# Mutational analysis of a nanobody designed against an SRPBCC family protein

Target, an SRPBCC family protein from an Anaerolineales bacterium: MPKFSTSININASQEAIWKVLSNVAHWHEWTPTVTKVEVFNTPELNLGNRYKVFQPKIQPAEWTVTELSASNFTWESKSAGMHMVAEHIVKSVNADQAEVTLTFAFNGWLGNLIGKMYGKLTQDYIQTEAQSLKKKVENK

Starting nanobody (VHH): EVQLVESGGGQVETGGSLRLSCQASGSTSDIDLIAWFRQRPGKEREFVATISSSNNEATYGSSVKGRFTISRDNAKSTVYLQMNSLKPEDTAVYYCYAFSLLSSSWGQGTQVTVSS

This is the structural model for those sequences.
Amino acid sequence: MPKFSTSININASQEAIWKVLSNVAHWHEWTPTVTKVEVFNTPELNLGNRYKVFQPKIQPAEWTVTELSASNFTWESKSAGMHMVAEHIVKSVNADQAEVTLTFAFNGWLGNLIGKMYGKLTQDYIQTEAQSLKKKVENK
Amino acid sequence: EVQLVESGGGQVETGGSLRLSCQASGSTSDIDLIAWFRQRPGKEREFVATISSSNNEATYGSSVKGRFTISRDNAKSTVYLQMNSLKPEDTAVYYCYAFSLLSSSWGQGTQVTVSS
């Protein structure tokens, strides 16, 4: 069960980071890892909402929000033989600093194989997403 | 675009054998793996076996491990599923599936019926 993680410290409040991160429909504006997001329910991040996310060089995937809190969310994508889980965790360090952790896991028969094949790509994507978030929030 | 055509299905008695074929055409150079799935009556499509294009590594679902063998003939762009010791619960439509980073493709399926 391949699992990937990255953490980054961002010089901004938890609330400022969450405002950018939770605005899923507009991720293409700040991360090169997303080219388009199609919203099926409402633009606001809500439990059970579904999004089709388009990314460079990989086929689009449909994600459903399965966990949501004031500063964290998890979404999951299920397809034939593959179940992907991605976590987005914002943890305050102090009023002006927070740590963001992004995780990505591959489950299922095909997911185990695909995760082994494309582990480096997966790690590169979540690291780029984390660094892009930092840049967006810190540059205001 | 990848097109997949399955063949080799049919009716066989319990304990018998069949070999399924999946021939791939089109943009086949990008395929990372080819897999077999099956849909049993009244059930969702389930994983059967897969073979990696790069190293021929094979993985099997628990219900078929030891009885089914997946293999590939690169010269024919064909993947085979050898099914031995067949049971009535193996009765299903068997689908070939191709995965690449850019797209996934399904064949139209081939019926396998295992009689008691």

The site was largely hydrophobic, comprising the target's helical residues W109, L110, L113, I114, M117, Y118 and L121, strand residue M82, and loop residues K57, I58, Q59, A80 and G81. The nanobody met it with CDR1, CDR2, CDR3 and the framework residues F37, F47 and W106. Numbering is sequential along each chain and follows no antibody scheme.

All structures and binding outcomes were computed, so they are plausible estimates rather than measurements. Each mutation was made in the binder, on the best design so far.

## Trial 1: L101D

With L101D, predicted binding fell sharply. The binder's L101, in CDR3, had rested against target I58, Y118 and L121 while its backbone hydrogen-bonded to that of Q59. The aspartate variant could not be placed on the target with confidence, probably because a short, charged side chain is costly to bury among hydrophobic ones. Leucine was retained.

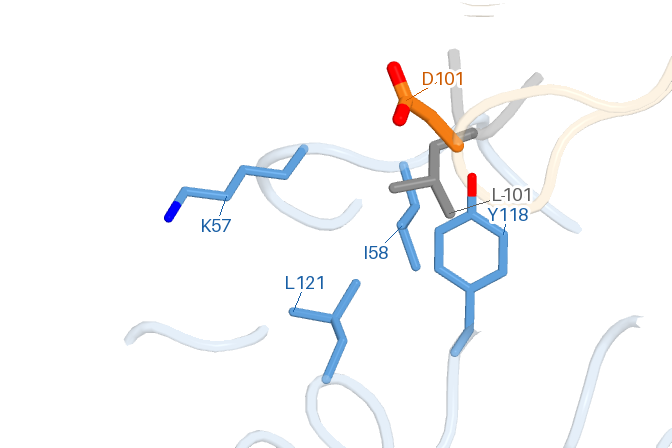
L101D is shown with target K57, I58, Y118 and L121, with the old side chain in gray, the new one in orange and target residues in blue. Here and below, any dashes link polar atoms that lie close in one sampled model; the text counts only contacts that most of the models share.

## Trial 2: L101W

Benchmarked against the best design so far, L101W ranked far lower for predicted binding. Tryptophan preserved leucine's contacts with target I58, Y118 and L121 and the backbone bond to Q59, and also reached I114. These contacts did not explain the loss, although the bulky, rigid indole may have fitted the space poorly. The mutation was dropped.

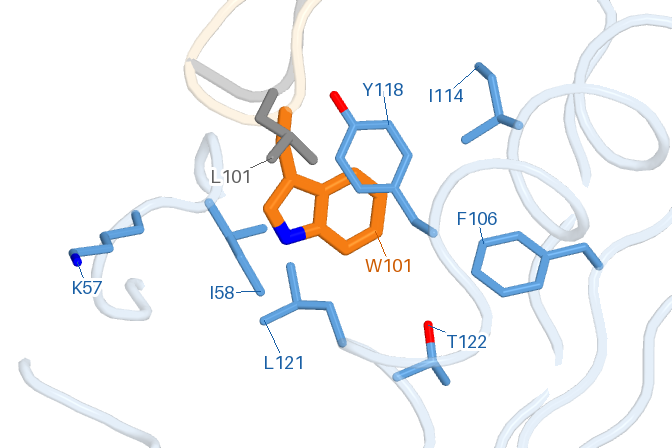
L101W is shown with target K57, I58, F106, I114, Y118, L121 and T122.

## Trial 3: F99Q

If tested, F99Q would be expected to fall far behind the best design so far. The binder's F99, in CDR3, had lain against target I114, whereas the glutamine variant had no reliable modelled arrangement. A polar amide was presumably a poor partner for this nonpolar helical surface, and phenylalanine stayed.

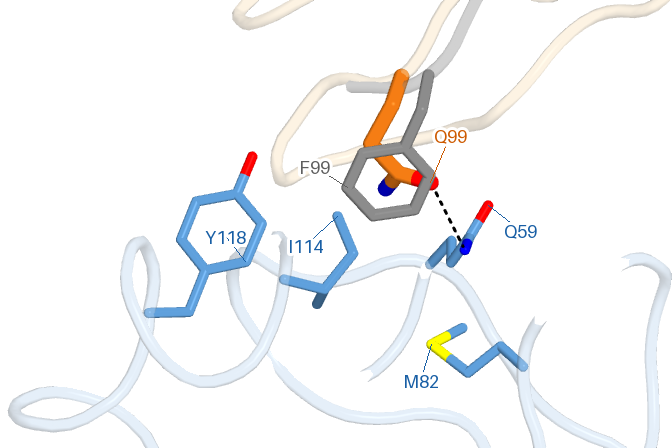
F99Q is shown with target Q59, M82, I114 and Y118.

## Trial 4: L101G

Modelled binding dropped steeply with L101G, and no dependable complex emerged. Glycine could in principle still form the backbone bond to target Q59, but it had no side chain to set against I58, Y118 and L121. Lost hydrophobic packing and a more flexible CDR3 were both plausible causes. The mutation was discarded.

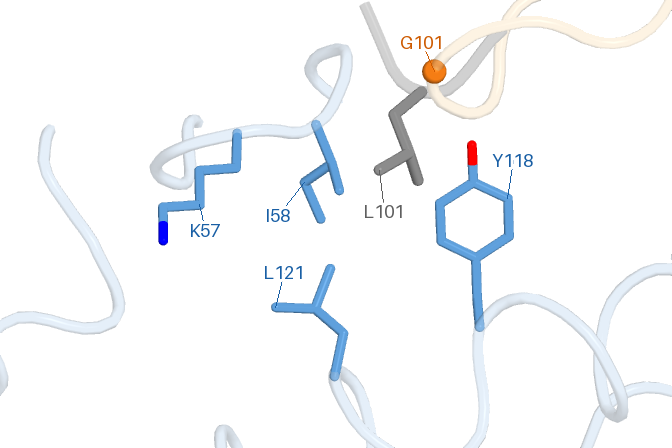
L101G is shown with target K57, I58, Y118 and L121.

## Trial 5: Y97S

Relative to the best design so far, Y97S ranked much lower for predicted binding. The binder's Y97, at the base of CDR3, had leaned on target L110; with serine, the binding geometry became uncertain. The small polar residue probably could not replace the ring as a surface for the leucine to pack against. Tyrosine was kept.

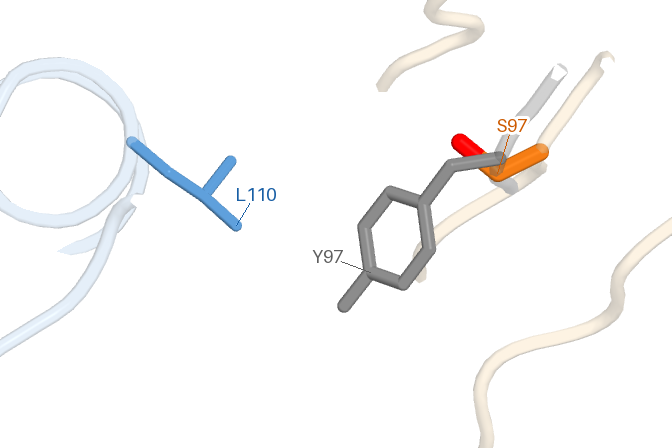
L110 of the target is shown beside the Y97S mutation.

## Trial 6: L33Y

L33Y was predicted to come out about level with the best design so far. In CDR1, leucine had contacted target L110, L113 and M117; tyrosine kept L110 and L113 but exchanged M117 for I114. Elsewhere, binder E57 formed a salt bridge with target K116 and binder F99 reached target Y118, while binder Y97 lost target L110. These gains and losses may have offset one another, and the mutation was not adopted.

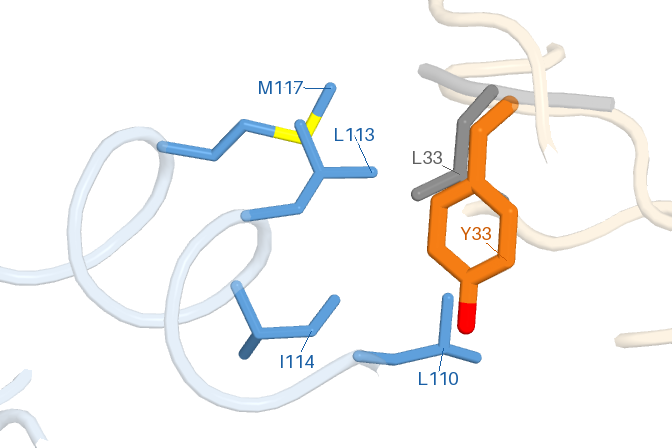
L33Y is shown with target L110, L113, I114 and M117.

## Trial 7: S104H

Computed binding decreased greatly with S104H. The CDR3 serine had hydrogen-bonded to target Q59, which histidine only grazed. The backbone bond from binder S100 to Q59 also disappeared, as did the contact between binder F37 and target A80. The larger ring may have crowded this polar junction and shifted its neighbours, so serine remained.

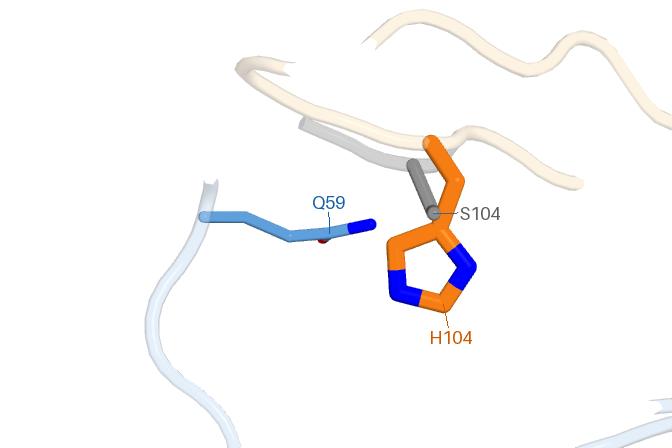
S104H is shown with target Q59.

## Trial 8: L102K

Compared with the best design so far, L102K ranked higher for predicted binding. Both leucine and lysine at this CDR3 position lay against target K57, so that contact did not account for the gain, and the like charges offered no attraction. Lysine may have preserved packing through its aliphatic stem while presenting a more suitable tip to water. L102K was carried forward as the new best design so far.

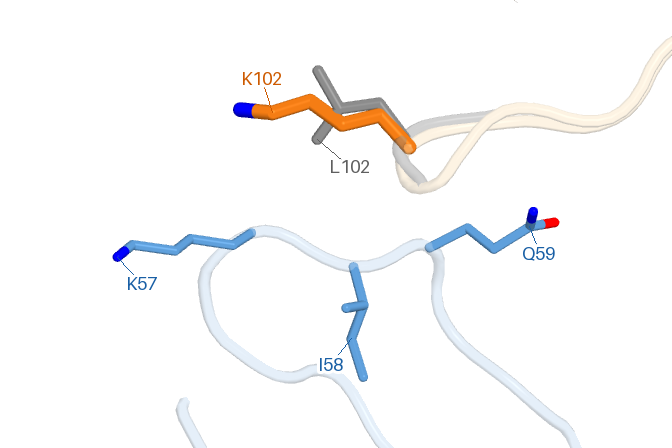
L102K is shown with target K57, I58 and Q59.

## Trial 9: Y97R

In a test, Y97R would be expected to trail the best design so far by a wide margin. In the L102K background, binder Y97 contacted target A80 as well as L110, but the arginine variant yielded no trustworthy placement. Although large, arginine is flexible and charged, and it probably could not reproduce the ring's fit against these nonpolar residues. It was rejected.

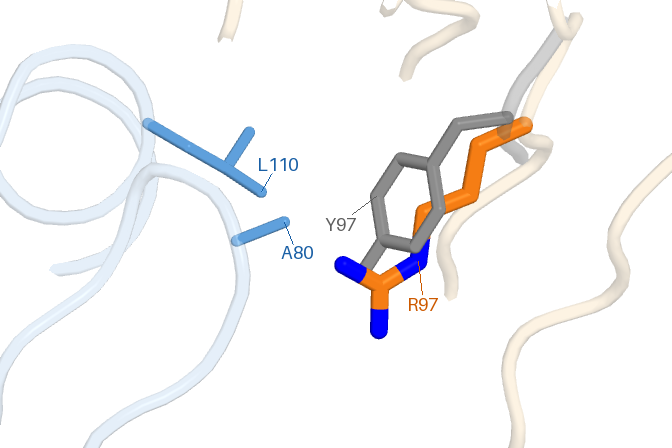
Y97R is shown with target A80 and L110.

## Trial 10: S103L

Predicted binding stayed about the same with S103L. The binder's S103, in CDR3, hydrogen-bonded to target Q59 through its backbone, and leucine did likewise without adding packing. Because the interaction belonged to the main chain, side-chain identity probably mattered little here. The mutation was not carried forward.

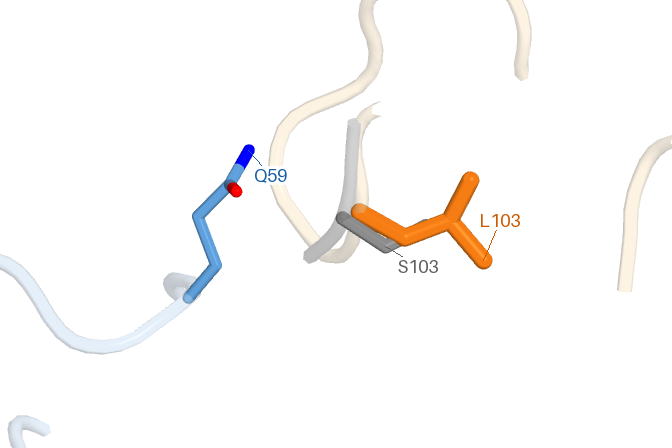
S103L is shown with target Q59.

## Trial 11: L101F

Set against the best design so far, L101F ranked far lower for modelled binding. Phenylalanine retained the packing on target I58, Y118 and L121 and the backbone bond to Q59, and binder L33 gained a contact with target I114. As with tryptophan, the contacts gave no reason for the decline. The two results suggested that this space suited a branched aliphatic group better than a flat ring, and leucine was retained.

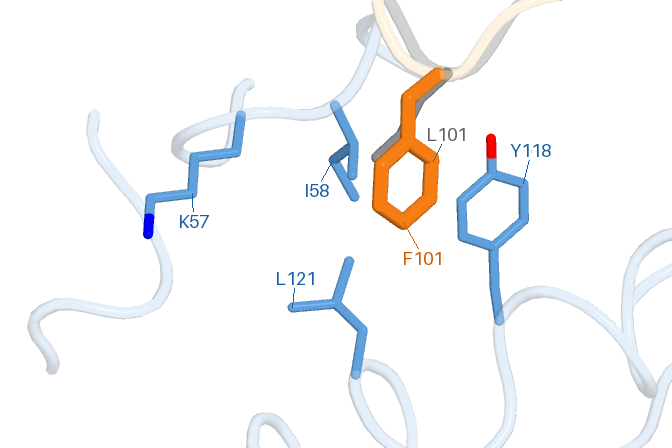
L101F is shown with target K57, I58, Y118 and L121.

## Trial 12: Y97E

Y97E was expected to finish behind the best design so far. Where tyrosine had packed against target A80 and L110, glutamate merely brushed L110, and binder T50 in CDR2 also lost its contact with that leucine. Poorer coverage of L110 was a likely cause, consistent with the serine and arginine variants, although it was unclear why this penalty was milder. Tyrosine stayed.

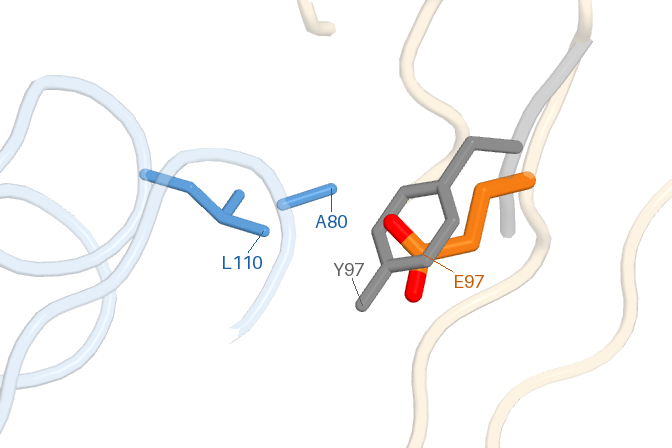
Y97E is shown with target A80 and L110.

## Trial 13: F99V

F99V left computed binding essentially unchanged. Phenylalanine had packed on target I114, whereas valine made only glancing contact with L110 and I114. Binder L33, however, now reached I114 and may have compensated. Taken with the glutamine result, this suggested that nonpolar character mattered more than a ring for maintaining the interface at this position. Valine was not adopted.

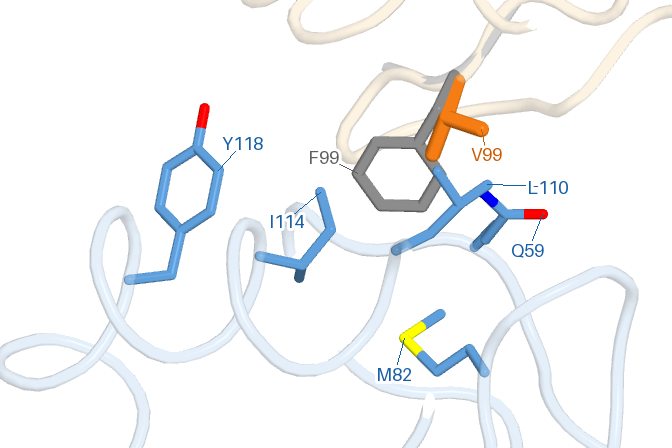
F99V is shown with target Q59, M82, L110, I114 and Y118.

## Trial 14: L33F

Benchmarked against the best design so far, L33F ranked lower for predicted binding. In this background leucine contacted only target L110, and phenylalanine extended to L113, I114 and M117 as well. Binder F99 also gained target Y118, but binder F37 lost target A80 and G81, and binder T50 lost target L110. As with tyrosine in the earlier background, a ring here appeared to trade new contacts for existing ones, this time at a net cost. Leucine was kept.

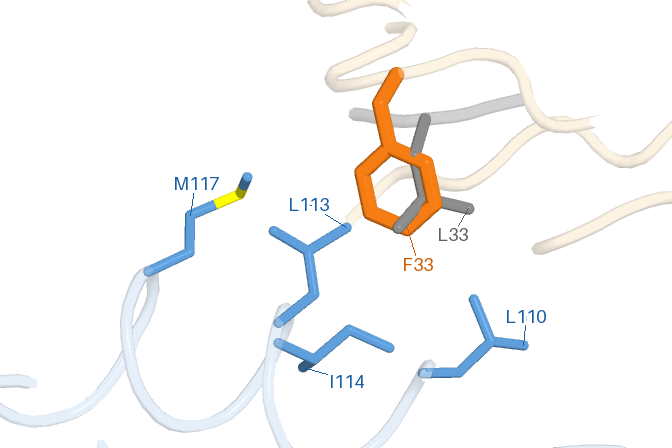
L33F is shown with target L110, L113, I114 and M117.

## Trial 15: F99W

If tested, F99W would be expected to come out ahead of the best design so far. Tryptophan kept phenylalanine's contact with target I114 and extended to Y118, with no contacts lost elsewhere. The larger indole probably covered more of the hydrophobic helical face, in keeping with the nonpolar preference inferred from glutamine and valine. F99W joined L102K in the new best design so far.

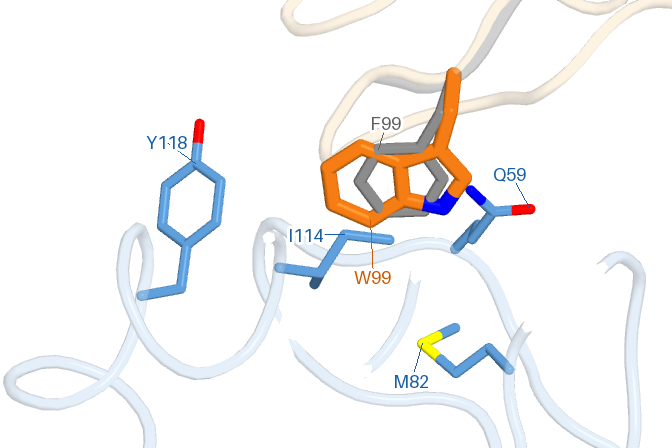
F99W is shown with target Q59, M82, I114 and Y118.

## Trial 16: L101M

Predicted binding went down with L101M. Methionine reproduced leucine's contacts with target I58, Y118 and L121 and its backbone bond to Q59, leaving the decline unexplained by contacts alone. The loss was smaller than with the aromatic residues, glycine or aspartate, possibly because methionine resembles leucine in size and hydrophobicity while lacking its branched shape. Leucine was retained.

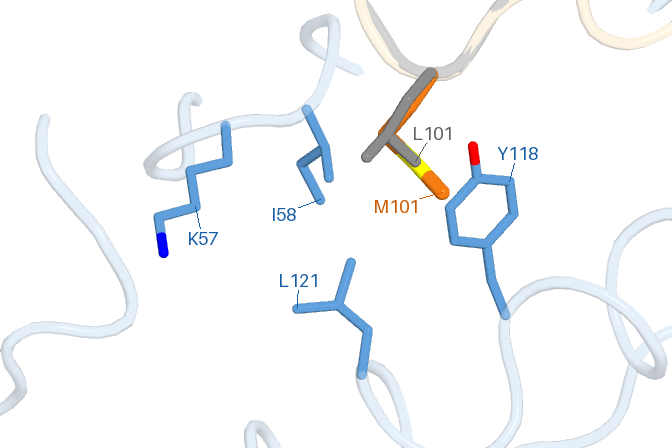
L101M is shown with target K57, I58, Y118 and L121.

## Final design and interface preferences

The best design overall carried F99W+L102K. It ranked far above the starting nanobody for predicted binding, and its interface was modelled with confidence.

Final sequence: EVQLVESGGGQVETGGSLRLSCQASGSTSDIDLIAWFRQRPGKEREFVATISSSNNEATYGSSVKGRFTISRDNAKSTVYLQMNSLKPEDTAVYYCYAWSLKSSSWGQGTQVTVSS

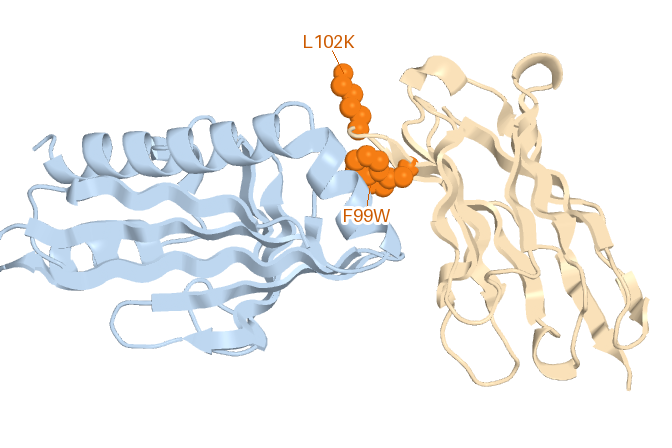
The whole final complex is shown with the target in pale blue, the binder in pale orange and the side chains altered by F99W+L102K as orange spheres.

The predictions favored a closely fitted hydrophobic surface, with CDR3 hydrogen-bonded to the target's Q59 loop. Binder position 101 was best served by leucine against target I58, Y118 and L121; aromatic residues, glycine and aspartate were strongly disfavored, and methionine less so. Position 97 favored tyrosine against target A80 and L110 over serine, arginine or glutamate. Position 99 favored a nonpolar side chain, with tryptophan spanning target I114 and Y118 ranking best, valine tolerated and glutamine to be avoided.

Along the target loop, the predictions favored lysine over leucine at binder position 102 and a small serine over histidine at 104, while 103 accepted serine or leucine. In CDR1, aromatic residues at position 33 offered no advantage over leucine.

The rest of the modelled interface was not varied. Binder A35, F37, F47 and T50 surrounded target L110, binder F47 and T59 met target W109, binder F37 and W106 met target A80, and binder D32 packed on target M117 and Y118 and hydrogen-bonded to the latter. Overall, the predictions favored keeping new charged or polar groups out of the hydrophobic centre, and adding bulk only where it fitted without displacing neighbouring contacts.